The site on this Streptomyces conjugal transfer protein posed a problem of covering grease. A sheet rich in valine and phenylalanine lay beside a helix of small and nonpolar residues, with charged side chains and backbone groups around the rim. An 80-residue minibinder had to exclude water from the hydrophobic surface without stranding polar groups. All structures and outcomes here were computed, and none was tested by experiment.

Target sequence: MGLWLQGNGSESGSESAAQKAVRAMAPAVALPEFGERPEAVDQVRAVRSARVRPGAWSVTVAAVRRSGAQGAVVRYFRVPVLFRGGAGRQSFVVASAPAQVPGPAVQKAPASPYSAEVASGSALSSTVSEFLSAYLAGTGGAERYLAPHADVAPLGAAYRSVRTERVSATGSADGSVGADGQRVRVRVQVVARDAQGAQWPLTYALRLAARDGRWEVLALDSGLEDARVSHGGGA

Starting binder: SDPLDSLLDFFFDAFGIKSEETRERIKRRLRELRSARSEEEFQVRVVAFVFIFLMMNRGGVKISDERLEEQLSDAFSNNQ

Co-folded model of the target and the binder:
């Protein structure tokens, strides 16, 4: 038997069980007038928690509500939770009404520091394409592209095939293998196909060094290496 | 004992789950799903979940005991 809660906003001022529960959890919070629209229960999920200070937490909760014509709508709420009490009398309290906050930032991309296109026939382009194909498709052999002690964690088999769309470097790079020790940072855009045939556009930031006439992969970069000043710092 | 028991009892009251057997089964299930990250962090995530869930469903949404238990399990399974 399902539970049915009714009466919010439609009765002569009596509190619903849900209103009583919210008041118990958040005694300092003025309760809004609950609406009369019943809605289906949606998925709710705590997606981030951060301790602001001992006993004080900021929890971000995602709430998903499905609307037939509009699909799923996601709202994010920040909830301040305090831990109170000592041994034997511990309790939690919600310190204030929630704040609706933006979801993950949707911003215009800043100008990319990977502004030099690397030619598709170059040694650099071939190396990164072959590396990512081996790395993402799990066929083995990816380690042959790695420098000694490269900072690249292994990835399990995730994709059936990979195709490189574009390679871009910071600064000026023609993609030829230069003198030993020459370094380059690249961003590689690929399309990976999974076992179900879906195509996933992916982007990888890599650091490489030249050695013995070949490019070797040193690390996967974060892709956030664009914080340097425009110039003077050298890329 | 468990600091969450009173909170969960308020939550169950809000949805009319009065059976002590059902309440204890759900509480036990949540303890089995508990993340190893930290006890305090798990507890505050439950508090925030319950608060938002109640606020969103304050208008008397009908839910079965089984679906409520599923929602709680989903919210805390693999949440690392």
């Amino acid at each position: 038997m399902g539970l049915w809660l009714q009466g919010n906003g439609s009765e002569s001022g009596s509190e619903s069980a849900a209103q009583k529960a919210v008041r118990a959890m958040a005694p300092a919070v003025a309760l809004p007038e609950f609406g009369e629209r019943p809605e289906a229960v949606d998925q709710v999920r705590a997606v981030r928690s951060a301790r602001v200070r001992p006993g004080a937490w900021s929890v971000t909760v995602a709430a998903v509500r499905r609307s037939g014509a509009q699909g799923a709508v996601v709202r994010y709420f920040r909830v301040p939770v305090l831990f109170r009490g000592g041994a034997g009398r511990q309790s939690f309290v919600v310190a204030s009404a929630p704040a609706q906050v933006p979801g993950p930032a949707v911003q215009k991309a800043p100008a990319s520091p990977y502004s030099a296109e690397v030619a598709s026939g170059s040694a650099l382009s071939s190396t990164v394409s072959e590396f990512l194909s081996a790395y993402l498709a799990g066929t083995g052999g990816a380690e042959r592209y790695l420098a000694p002690h490269a900072d690249v964690a292994p990835l399990g088999a995730a994709y059936r095939s990979v195709r490189t769309e574009r390679v871009s470097a910071t600064g000026s790079a023609d993609g030829s293998v230069g003198a030993d020790g020459q370094r380059v940072r690249v961003r590689v855009q690929v399309v990976a196909r999974d076992a179900q045939g879906a195509q996933w556009p992916l982007t990888y930031a890599l650091r490489l060094a030249a050695r013995d006439g070949r490019w070797e992969v040193l690390a996967l970069d974060s892709g956030l290496e664009d914080a340097r000043v425009s110039h003077g710092g050298g890329a | 004992s468990d600091p969450l028991d009173s909170l969960l009892d308020f939550f169950f009251d809000a949805f009319g789950i009065k059976s002590e057997e059902t309440r204890e089964r759900i509480k036990r299930r949540l303890r089995e799903l508990r993340s190893a990250r930290s006890e305090e962090e798990f507890q505050v995530r439950v508090v925030a979940f319950v608060f938002i869930f109640l606020m969103m469903n304050r208008g008397g949404v009908k839910i079965s005991d089984e679906r409520l238990e599923e929602q709680l399990s989903d919210a805390f399974s693999n949440n690392q």

The starting design laid its third helix across the sheet, with binder V44, A48, F51 and I52 against target residues including W57, V59, V79 and F92. Its first helix met the target helix around A21 and M25. Each trial mutated the best design so far, called the baseline.

## Trial 1: V50I, N57R, R58P

For the V50I, N57R, R58P variant, the interface was predicted to bind better. In the third helix, I50 kept the valine's contact with target M25. In the following loop, N57 had rested against target V41, whereas R57 hydrogen-bonded to its backbone. P58 retained target F34 and added target P38. The hydrogen bond and a stiffer loop may both have helped, but their effects could not be separated. All three mutations entered the baseline.

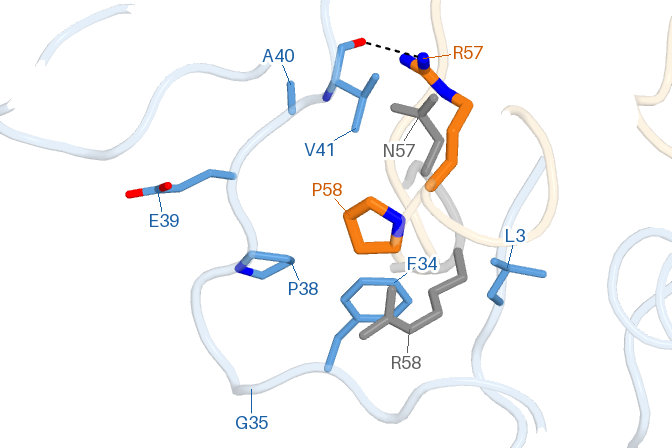
Binder R58P and N57R near target F34, P38 and V41, with old side chains gray, new ones orange and target residues blue. Here and below, any dashes link polar atoms that lie close in one sampled model; the description keeps to bonds found in a majority of the models.

## Trial 2: A14R, E41D, A48L

The A14R, E41D, A48L variant lost much of its predicted affinity and was discarded. It had no reliable pose, so only the old contacts offered clues. Binder A14 had grazed the target helix, E41 had hydrogen-bonded to target S49, and A48 had sat against target V59 and V79. Leucine may have crowded that spot, although the shorter aspartate or bulky arginine could also have been responsible.

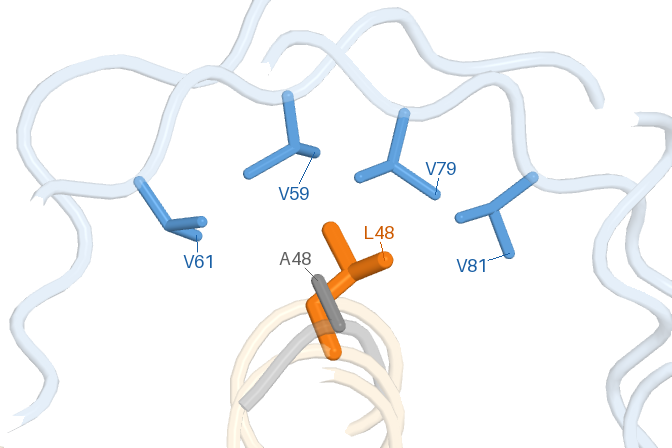
Binder A48L among target V59, V61, V79 and V81.

## Trial 3: F10T, D13H

Together, F10T and D13H were computed to be unfavorable for binding, and neither was kept. In the binder's first helix, F10 had covered target A21, A24 and M25, while D13 only brushed target A17. The new pose was uncertain, but a small, polar threonine would plausibly leave that nonpolar patch exposed.

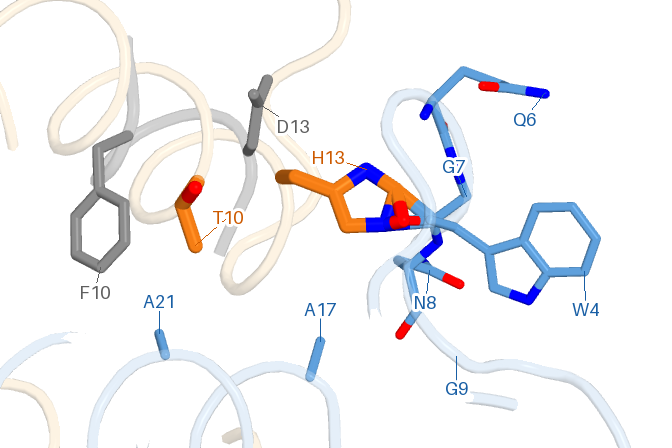
Binder F10T and D13H near target A17 and A21.

## Trial 4: R45A, F49N

Carrying R45A and F49N, the binder formed a weaker predicted interaction than the baseline, which stood. Binder R45 had hydrogen-bonded to target S49 and the backbone of target A46, and binder F49 had lain against target V44. Both third-helix mutations removed large side chains, and without a dependable pose either could have been at fault.

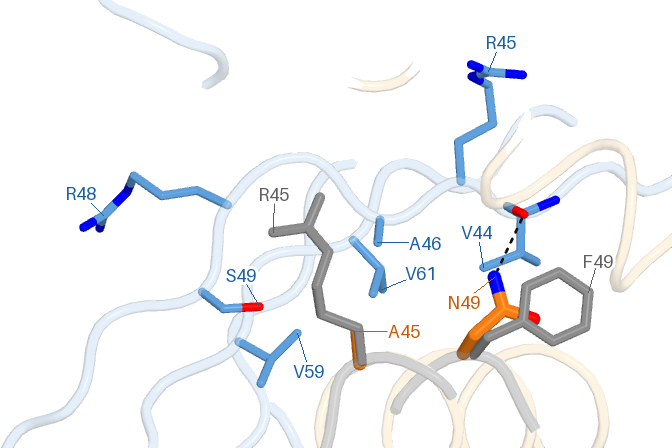
Binder R45A and F49N beside target V44, A46 and S49.

## Trial 5: G60I, K62Y

G60I with K62Y probably impaired binding, according to the prediction, and was dropped. Neither binder loop residue had steadily touched the target, and the variant's placement was unresolved, so contacts did not explain the loss. The loop may have needed a backbone shape that glycine permits and isoleucine resists.

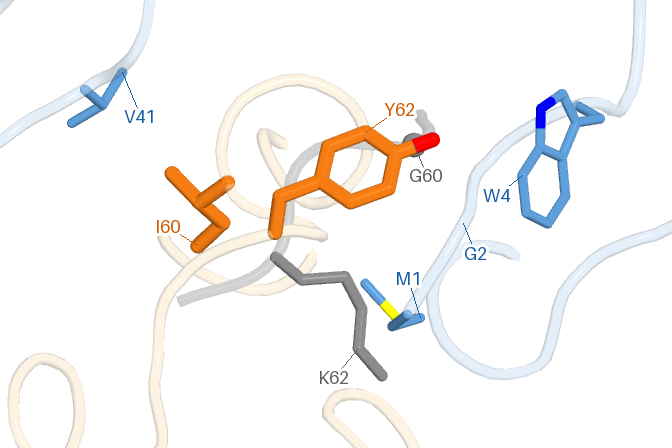
Binder G60I and K62Y, laid onto the earlier design's pose, with target M1, W4 and V41.

## Trial 6: M55L, M56F

With M55L and M56F, the modelled interface bound better. At the end of the third helix, L55 kept target P32 and P98 and also reached target V22. F56 met target V41 and F77, as the methionine had. Leucine and phenylalanine are less flexible than methionine, so they may have filled these hydrophobic spaces at a lower cost in lost motion. Both were carried forward.

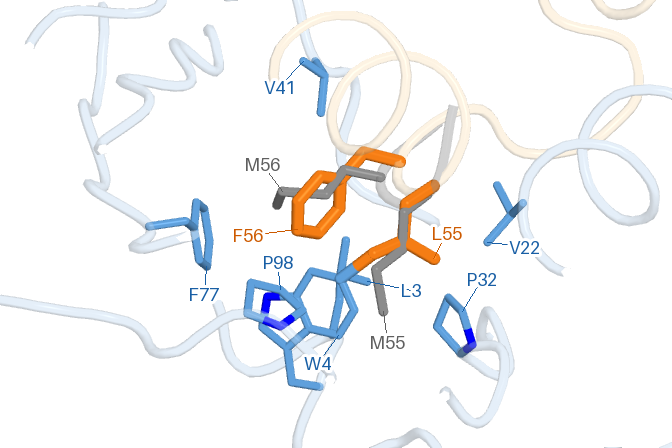
Binder M55L and M56F with target V22, P32, V41, F77 and P98.

## Trial 7: P3L, F49N

The P3L, F49N variant suffered a large loss of predicted affinity and was set aside. Binder P3 had touched target Q90 from the first helix, and binder F49 had covered target V44. No trustworthy pose emerged. A second setback involving F49N cast suspicion on putting a polar amide against valine, though P3L may have contributed.

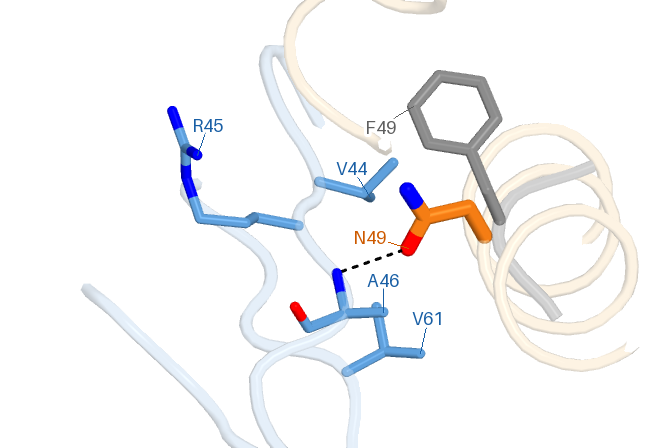
Binder F49N near target V44, R45, A46 and V61.

## Trial 8: F15Y, N78I

The pairing of F15Y and N78I was roughly neutral for predicted binding. Neither position, in the binder's first helix and its tail respectively, held a steady target contact before or after. Elsewhere, binder F56 gained a backbone hydrogen bond with target V41, and binder Q71 and A75 reached target Q43 and R45. These additions brought no clear benefit, and the baseline stayed.

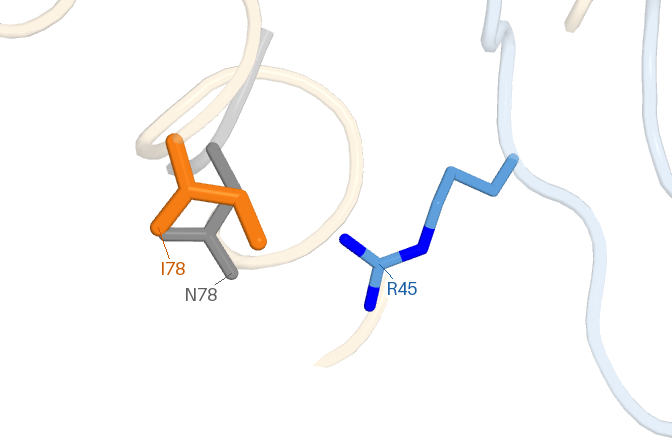
Binder N78I with target R45.

## Trial 9: F15Y, R45A

Carrying F15Y and R45A, the binder was predicted to interact more strongly than the baseline, and both were adopted. Y15 again made no steady contact. Binder A45 gave up the arginine's hydrogen bonds and only skimmed target A46, S49 and V59, while binder E41 lost its bond to target S49. The F56 and Q71 contacts from trial 8 returned, and binder F76 newly settled on target A46.

Since F15Y had been part of a neutral pair, R45A was the likelier source of the gain, perhaps by making room for the fourth helix. That also pointed to F49N as the liability in trial 4. A hydrogen bond need not repay the cost of confining a long, charged side chain.

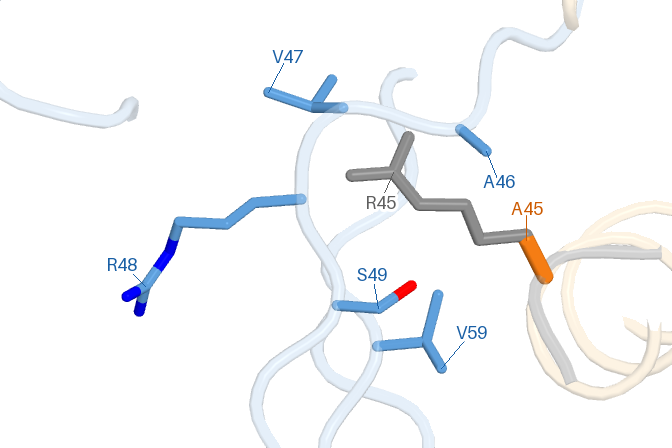
Binder R45A beside target A46, R48, S49 and V59.

## Trial 10: A48K, F49L

A48K with F49L probably impaired binding severely, as modelled, and was rejected. The pose was not dependable, but lysine would have brought bulk and charge to where binder A48 met target V59 and V79. Leucine at binder 49 remained hydrophobic, though it may have covered target V44 less well than the ring had.

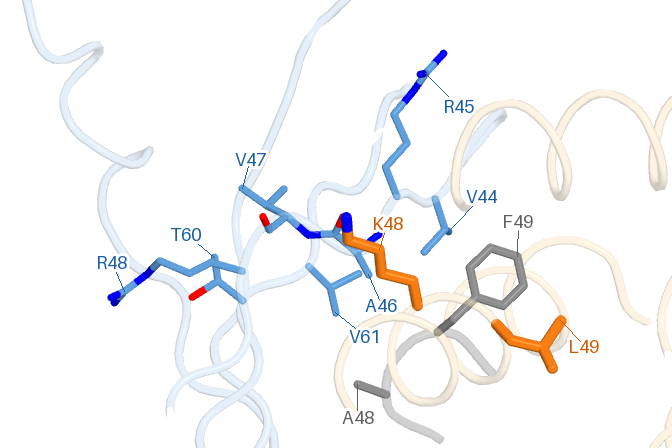
Binder A48K and F49L, laid onto the earlier design's pose, near target V44, A46 and V61.

## Trial 11: V44A, F49N

For the V44A, F49N variant, the interface was computed to bind far worse, leaving the baseline unchanged. Binder V44 had nestled among target W57, V59, V81 and F92, whereas alanine touched only target W57 and F83. Binder N49 still met target V44, reached target R45 and hydrogen-bonded to the backbone of target A46. The new polar contact apparently could not make up for thinner hydrophobic packing.

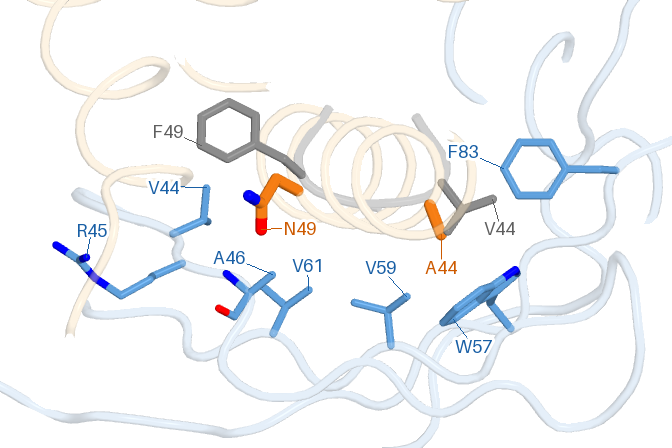
Binder V44A and F49N with target V44, A46, W57, V59 and F83.

## Trial 12: F42K, L54M

The F42K, L54M variant lost predicted affinity sharply and was not retained. Binder L54 had rested on target A18, while binder F42 had no steady target contact. With no credible new pose, contacts explained little. Lysine may have disturbed the binder's own packing, or methionine may have fitted the target helix poorly.

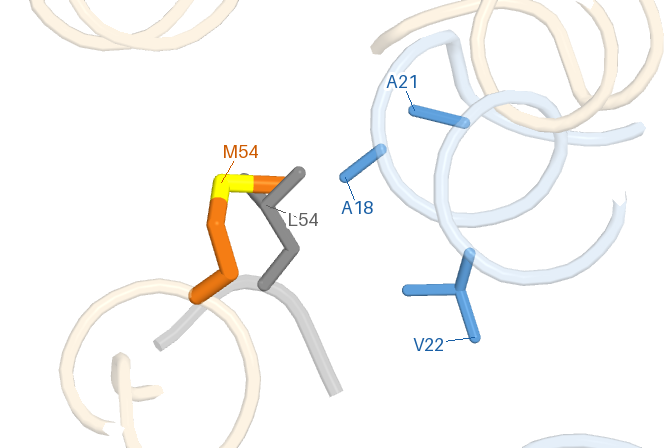
Binder L54M, laid onto the earlier design's pose, near target A18, A21 and V22.

## Trial 13: F49N, L54M

Combining F49N and L54M was highly unfavorable for predicted binding, so the baseline held. The mutations altered the binder's contacts with target V44 and A18, and no convincing pose resulted. Each had already appeared in a weaker variant with another partner, so the blame could not be divided.

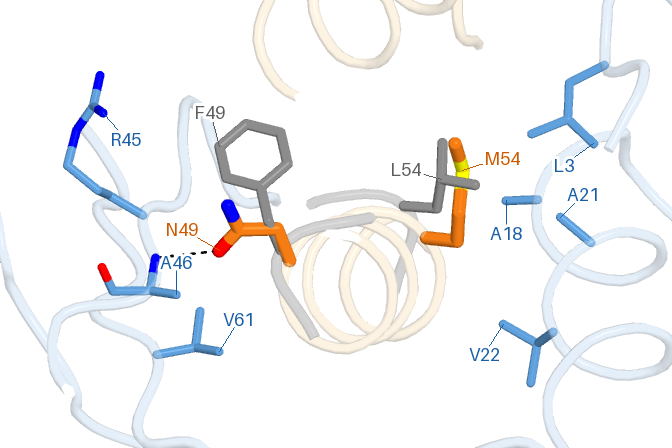
Binder F49N and L54M with target A18, A21, V22, A46 and V61.

## Trial 14: L54F, N79I

Carrying L54F and N79I, the binder formed a stronger modelled interaction than the baseline. Binder F54 extended the leucine's contact from target A18 to A21, where short side chains plausibly left room for a ring. In the binder's tail, N79 had scarcely reached target A46, but I79 lay against target A46 and R48. Either gain in nonpolar coverage could have helped, and both mutations were kept.

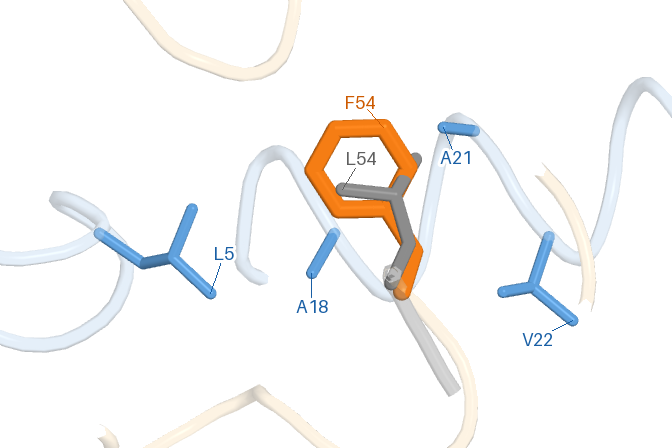
Binder L54F against target A18, A21 and V22.

## Trial 15: V44A, F49N

On the updated baseline, V44A with F49N again probably impaired binding greatly in the prediction. Binder A44 retained target W57 and V81 and added F83, but lost V59 and F92. Binder N49 once more bonded to the backbone of target A46. The improvements elsewhere did not appear to offset the smaller side chains, and the pair was discarded.

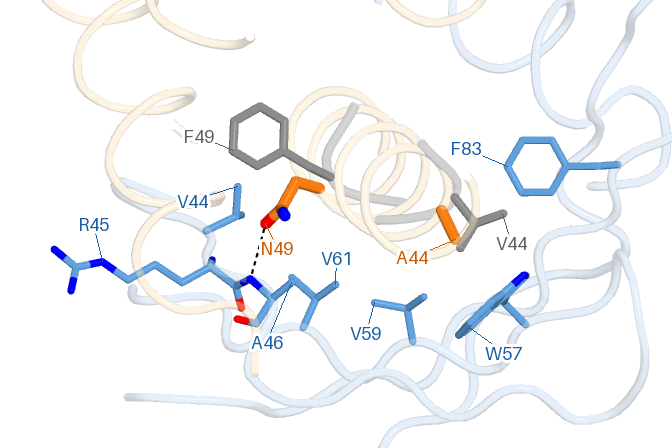
Binder V44A and F49N near target V44, A46, W57, V59 and F83.

## Trial 16: F49N, D74N

With F49N and D74N, the interface was predicted to bind far worse, and neither was adopted. The pose was again unreliable. Binder D74, in the fourth helix, had only grazed target R45, so losing the ring against target V44 seemed the likelier cause, although removing the negative charge may have mattered.

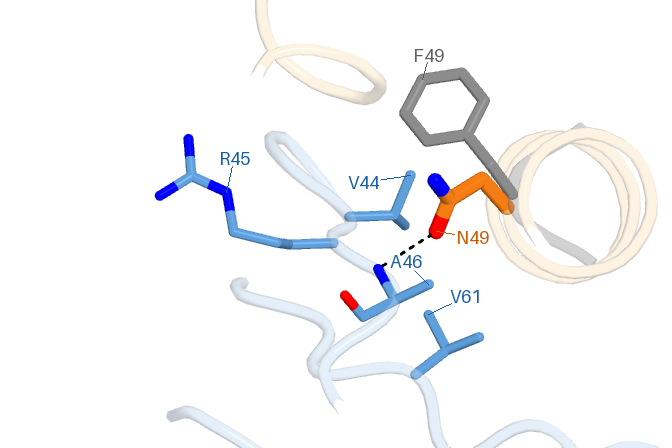
Binder F49N beside target V44, R45, A46 and V61.

## The final design

The best design came from trial 14. It had a confidently modelled interface and far better predicted binding than the start, and it carried F15Y, R45A, V50I, L54F, M55L, M56F, N57R, R58P and N79I.

Final binder: SDPLDSLLDFFFDAYGIKSEETRERIKRRLRELRSARSEEEFQVAVVAFIFIFFLFRPGGVKISDERLEEQLSDAFSNIQ

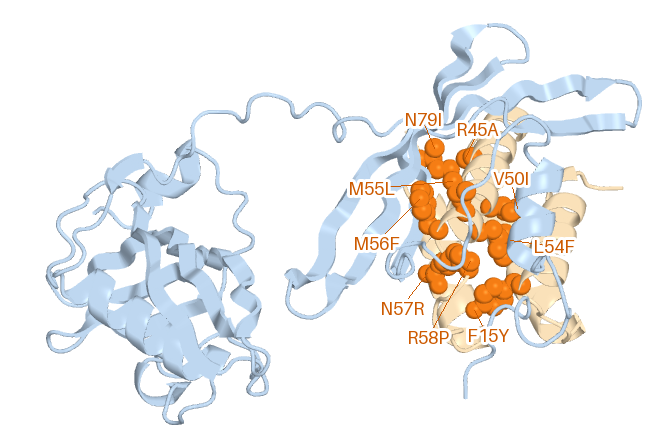
The whole final complex, with the target pale blue, the binder pale orange and side chains that differ from the start as orange spheres.

The predictions favored a hydrophobic third helix fitted to the sheet. Binder V44 filled the patch at target W57, V59, V81 and F92, small A48 sat against target V59 and V79, and F49 covered target V44. Binder F51 and I52, never mutated, packed around target V79 and P98. Rings at binder 10 and 54 covered the target helix, while nonpolar L55 and F56 met target P32 and F77, respectively. At the rim, the favored design had alanine at binder 45, isoleucine at 79 and hydrogen bonds to the backbone of target V41.

The predictions disfavored variants with bulk or charge at binder 48, smaller or polar residues at 10, 44 and 49, or no glycine at 60. Every mutation was tried in company, so these preferences remained inferences. The most consistent was to avoid asparagine at binder 49, which lowered predicted binding in every pairing, even when it made a new hydrogen bond.